Scientist: A tyrosine sits midway along a target strand, with a nanobody's CDR3 lying beside it. The target is a secretion system C-terminal sorting domain-containing protein from Ignavibacteriota, possibly just one domain of it.

Target: MPSIDGNYSFELLAGTKNGKVVCFSGGVDTVTTGFTFKEIVPDEFQLFQNYPNPFNPTTSIQFTVGSWQNIILKIYDVLGNEVATLVKEEKPVGNYEVKFNAAKLSSGIYFYQLRAGNYVETKKMLLLK

Starting nanobody: QVQLVESGGGLVQAGGSLTLSCVASGRTSSIDEMGWFRQAPGKEREFVAAISRSSGSTNYADSVKGRFTISRDDAKNTVYLQMNSLKPEETAVYYCAARRSSYLPYGTLYIYYWGQGTQVTVSS

How do they meet?

Colleague: CDR3 pairs backbone to backbone with the target strand from Asn95 to Asn101, which includes that tyrosine, Tyr96. Numbering is sequential along each chain, without an antibody scheme. None of these binders has been made or assayed, so structures and binding effects alike are predictions.

Scientist: The start is our reference. What about R53L/T108I? Binder Arg53, in CDR2, has no lasting contact, while Thr108, in CDR3, shares a backbone hydrogen bond with target Lys99.

Colleague: The modelled interaction gets stronger, and this variant becomes the reference. The pose shifts, Ile108 keeps the bond, and Leu53 finds no steady partner. The contacts don't explain the gain.

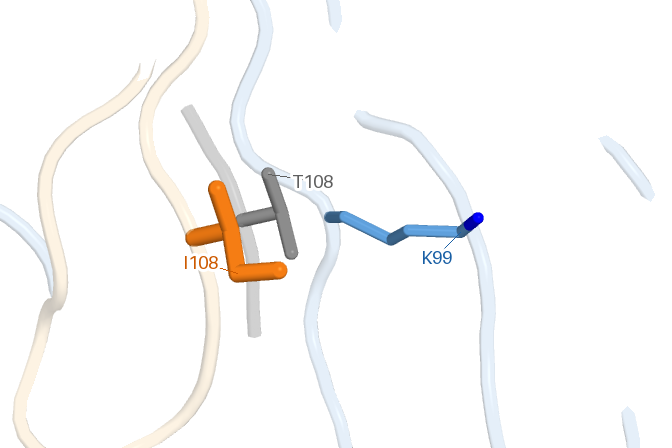
T108I beside target Lys99, with the old side chain gray, the new one orange and target residues blue. These views use one predicted model apiece and draw its polar contacts as dashes; only those that persist from model to model count as bonds in the text.

Scientist: And Y106G/I108T? In CDR3, Tyr106 rests against target Ala84, Leu86 and Phe100 and bonds to Asn101 through its backbone. Ile108 pairs with target Lys99.

Colleague: The modelled interaction is far weaker, with no reliable pose. The start accommodated Thr108, so I suspect the loss of the ring covering that hydrophobic patch.

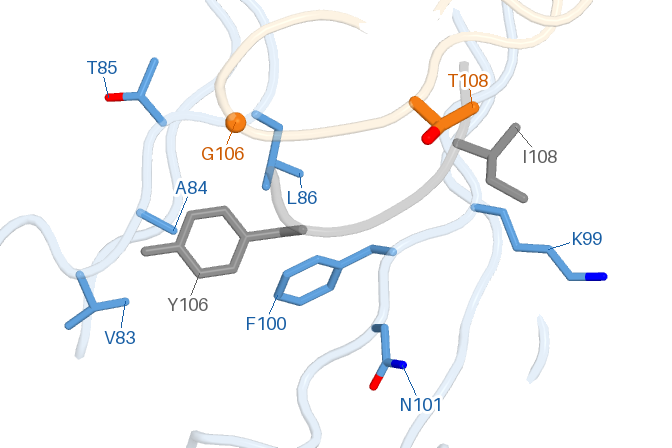
Y106G/I108T with target Ala84, Leu86, Lys99 and Phe100.

Scientist: Take N59P/G107F. Asn59, in CDR2, has no steady contact here, and Gly107, in CDR3, only grazes target Lys99.

Colleague: That greatly weakens the modelled interaction and leaves the placement uncertain. Phenylalanine may crowd the loop, or proline may distort CDR2.

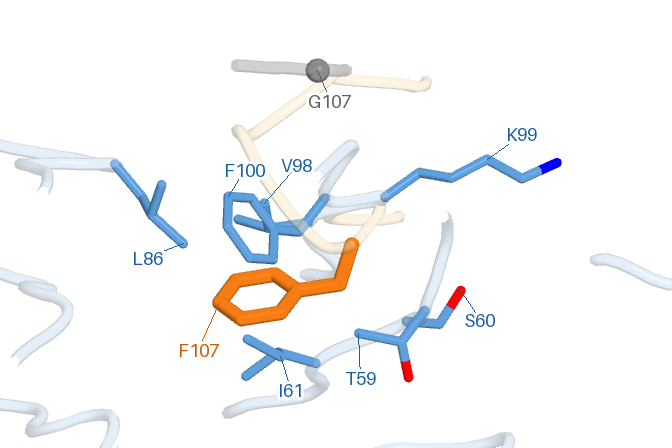
G107F near target Val98, Lys99 and Phe100.

Scientist: What does G107R/I108V do? The glycine brushes target Lys99, and the isoleucine bonds to its backbone.

Colleague: The modelled interaction becomes much weaker, and no trustworthy pose emerges. Valine is a modest change, so perhaps the loop needs glycine's small size or unusual backbone angles.

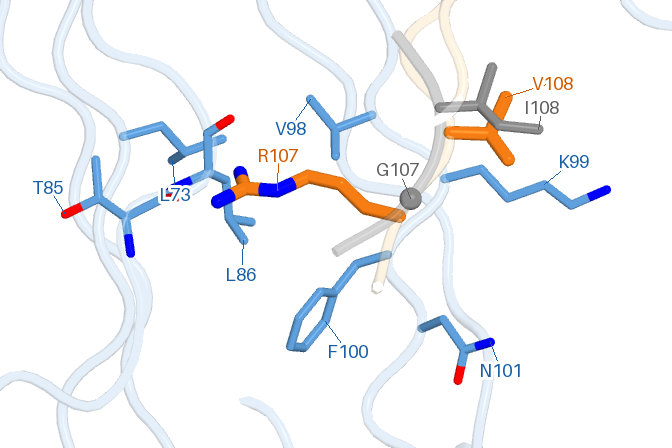
G107R/I108V near target Leu86, Lys99 and Phe100.

Scientist: Consider Y106F/Y112K. Tyr106 covers the target's Leu86 patch. Tyr112, also in CDR3, lies against target Asn95 and Glu97, pairing with the backbone of the first and hydrogen bonding to the second.

Colleague: It is far weaker in the model, without a dependable pose. Phe106 keeps a ring, which makes the lysine the likelier cause, although its charge might seem to suit target Glu97.

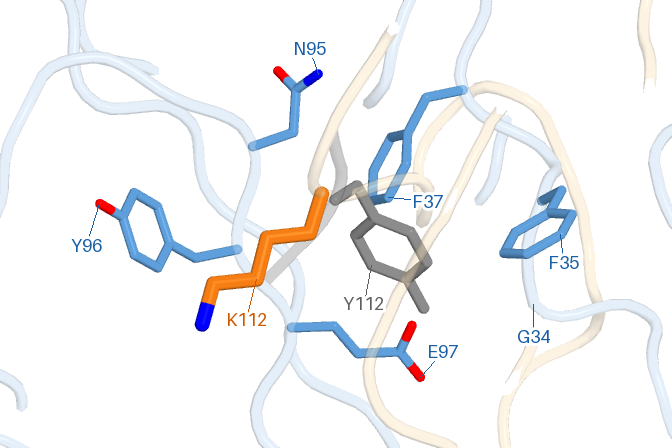
Y112K among target Phe37, Asn95 and Glu97.

Scientist: How about Y110I/Y112Q? CDR3's Tyr110 pairs with target Glu97's backbone and leans on Glu97 and Lys99. Tyr112 holds target Asn95 and Glu97.

Colleague: Again the modelled interaction weakens sharply and the pose is unresolved. Flat rings can lie along long polar side chains, and removing both may strip that cover from the strand.

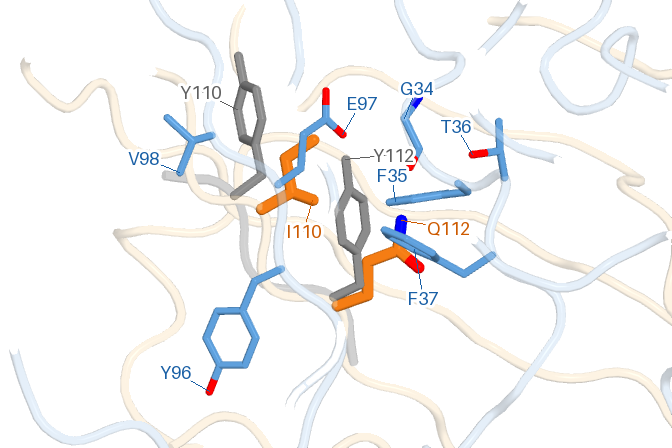
Y110I/Y112Q near target Phe37, Tyr96 and Glu97.

Scientist: What of Y103P/I111Q, both in CDR3? Tyr103 has no persistent contact, and Ile111 presses against target Tyr96.

Colleague: A stronger modelled interaction makes this the reference. In a shifted pose, Gln111 still packs against target Tyr96 and adds a hydrogen bond to it. That may help, but so might Pro103 stiffening the loop without a steady contact of its own.

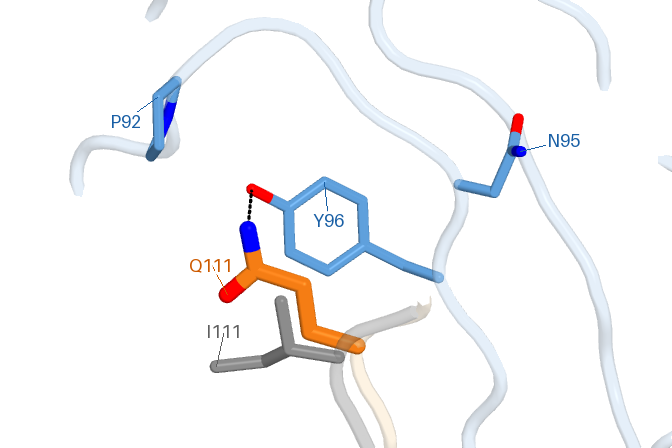
I111Q with target Pro92, Asn95 and Tyr96.

Scientist: And Y110L/Y112F? Tyr110 lies over target Glu97 and Lys99, while Tyr112 contacts Asn95 and hydrogen bonds to Glu97.

Colleague: The modelled interaction gets far weaker, with no credible placement. The ring at 110, the hydroxyl at 112, or both may be needed.

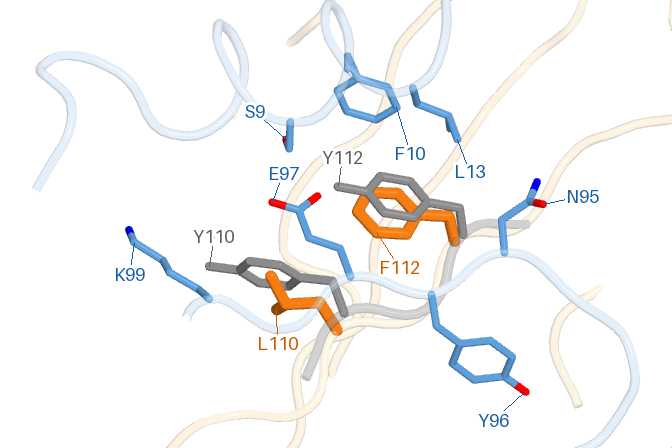
Y110L/Y112F near target Asn95, Glu97 and Lys99.

Scientist: What happens with G107Q/Y112N? Gly107 skims target Lys99, and Tyr112 engages Asn95 and Glu97.

Colleague: The model gives a much weaker interaction and cannot settle on a pose. Either bulk at 107 or the missing ring at 112 could account for it.

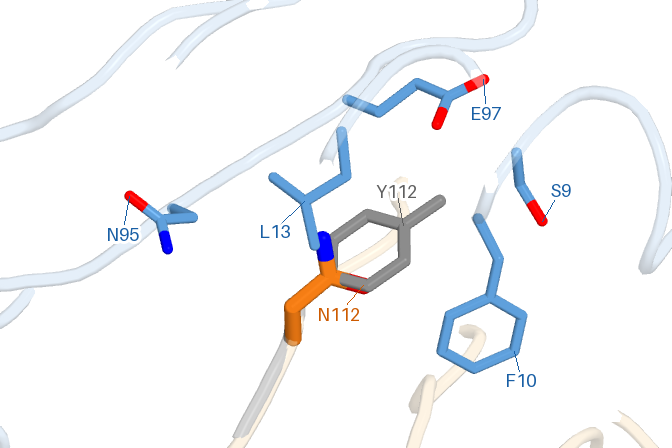
Y112N near target Phe10, Asn95 and Glu97.

Scientist: Take I108V/Q111E. Ile108 pairs with target Lys99, and Gln111 packs and hydrogen bonds with target Tyr96.

Colleague: The modelled interaction is essentially unchanged, so the reference stays. The pose shifts and Val108 keeps the backbone bond. Glu111 still touches target Tyr96 but trades the hydrogen bond for a salt bridge with target Lys91, perhaps an even exchange.

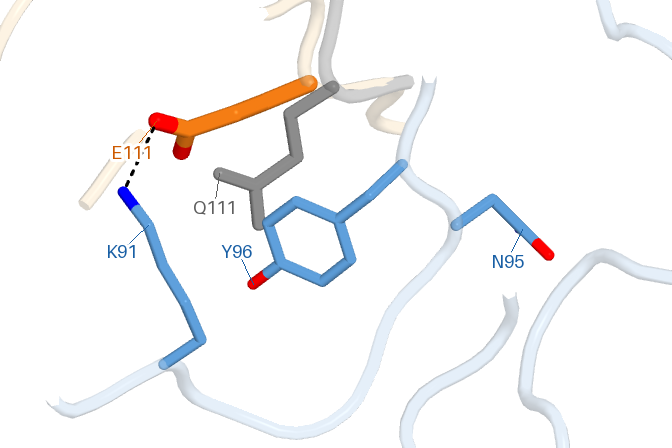
Q111E with target Lys91, Asn95 and Tyr96.

Scientist: How does S55D/L104I fare? Ser55, in CDR2, has no steady partner. Leu104, in CDR3, touches target Val98.

Colleague: It strengthens the modelled interaction and becomes the reference. Ile104 reaches target Leu86 as well as Val98, binder Leu109 gains target Phe63 and Val87, and binder Gln1 meets target Pro92. Fuller hydrophobic packing is a plausible reason, though Asp55, with no lasting contact, could contribute indirectly.

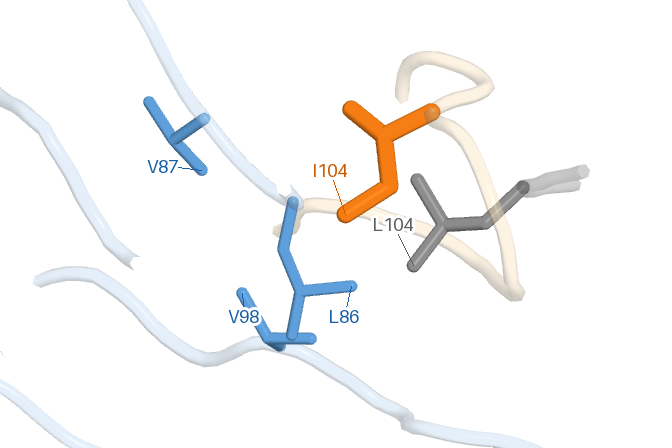
L104I with target Leu86, Val87 and Val98.

Scientist: And G107D/Y110H? Gly107 just reaches target Lys99, and Tyr110 spans Glu97 and Lys99.

Colleague: A far weaker modelled interaction results, with no convincing pose. A possible charge pair with target Lys99 apparently cannot make up for losing the glycine, the larger ring, or both.

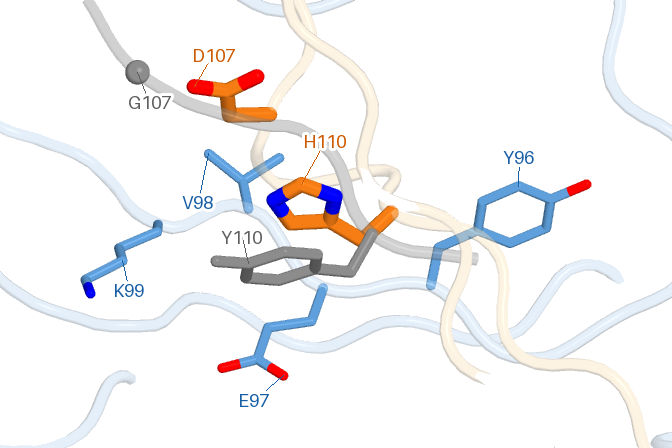
G107D/Y110H near target Glu97, Val98 and Lys99.

Scientist: What about N59H/Q111M? Binder Asn59 lightly touches target Gly26, and Gln111 packs and bonds with target Tyr96.

Colleague: The modelled interaction weakens greatly and the pose becomes uncertain. These few contacts don't explain so large a loss, and neither change can be singled out.

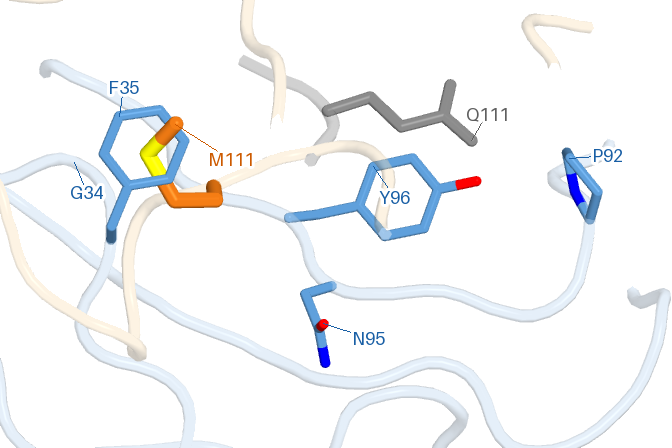
Q111M near target Pro92, Asn95 and Tyr96.

Scientist: Consider D55T/Y112T. Asp55 has no steady contact. Tyr112 now packs against target Phe37, Asn95 and Glu97, with hydrogen bonds to the latter two.

Colleague: The modelled interaction gets weaker. In a shifted pose, Thr55 remains unengaged and Thr112 keeps only the backbone bond to target Asn95. Threonine suits a strand but is probably too short to replace tyrosine's other contacts.

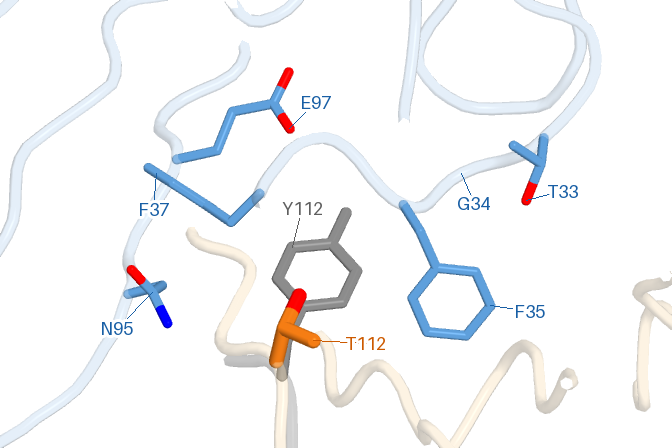
D55T/Y112T at binder position 112, with target Phe37, Asn95 and Glu97.

Scientist: And I108T/Q111A? Ile108 bonds to target Lys99's backbone, and Gln111 to target Tyr96, which it also packs against.

Colleague: Little changes in the modelled interaction, and the reference stands. The pose shifts, Thr108 keeps its bond, Ala111 still touches target Tyr96, and binder Asn59 picks up target Asn7. Glutamine's hydrogen bond therefore looks dispensable.

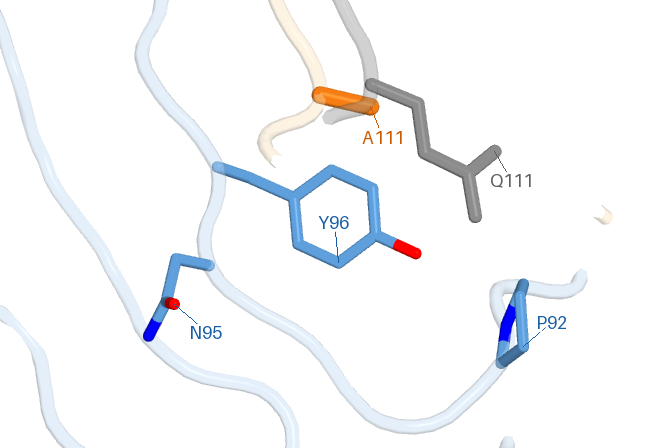
Q111A with target Pro92, Asn95 and Tyr96.

Scientist: What does I104L/Y106L do? Ile104 touches target Leu86 and Val98. Tyr106 covers target Ala84, Leu86, Phe100 and Leu105 and pairs with Asn101.

Colleague: The modelled interaction is much weaker. The pose shifts, and Leu104 retains only target Val98. Leu106 keeps the backbone bond but loses target Ala84 and Leu105, while binder Leu109 loses target Phe63 and Val87. The whole hydrophobic cluster seems to loosen.

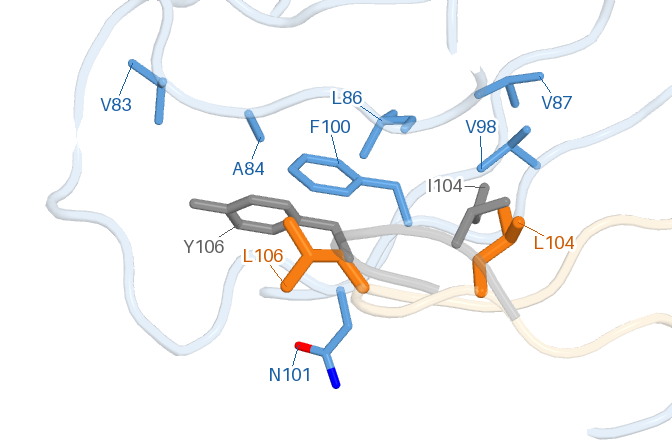
I104L/Y106L with target Ala84, Leu86, Val98 and Phe100.

Scientist: Which design comes out best overall?

Colleague: The one carrying R53L/S55D/Y103P/L104I/T108I/I111Q. Its modelled interaction is far stronger than the start's, although the interface is predicted with only moderate confidence.

Final nanobody: QVQLVESGGGLVQAGGSLTLSCVASGRTSSIDEMGWFRQAPGKEREFVAAISLSDGSTNYADSVKGRFTISRDDAKNTVYLQMNSLKPEETAVYYCAARRSSPIPYGILYQYYWGQGTQVTVSS

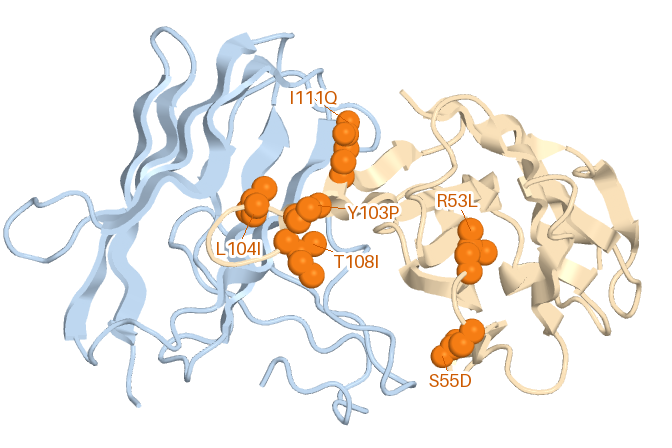
The final complex, with the target pale blue, the binder pale orange and side chains differing from the start as orange spheres.

Scientist: So what does this target want?

Colleague: The predictions favor a CDR3 whose positions 106, 108, 110 and 112 pair with the backbone of target Asn101, Lys99, Glu97 and Asn95. They favor tyrosine at 106 over the hydrophobic patch, and at 110 and 112 over the strand's polar side chains. Hydrophobic Ile104 and Leu109 fill in around target Leu86, Val87, Val98 and Phe63, while the framework leans on target Phe10, Phe35 and Ile40.

There is more freedom at binder 108, which accepts isoleucine, valine or threonine, and at 111, where glutamine, glutamate or alanine can sit against target Tyr96. The predictions argue against replacing the three tyrosines or Gly107, and for caution at binder Asn59. Every change came paired with another, however, so each single-position preference remains an inference.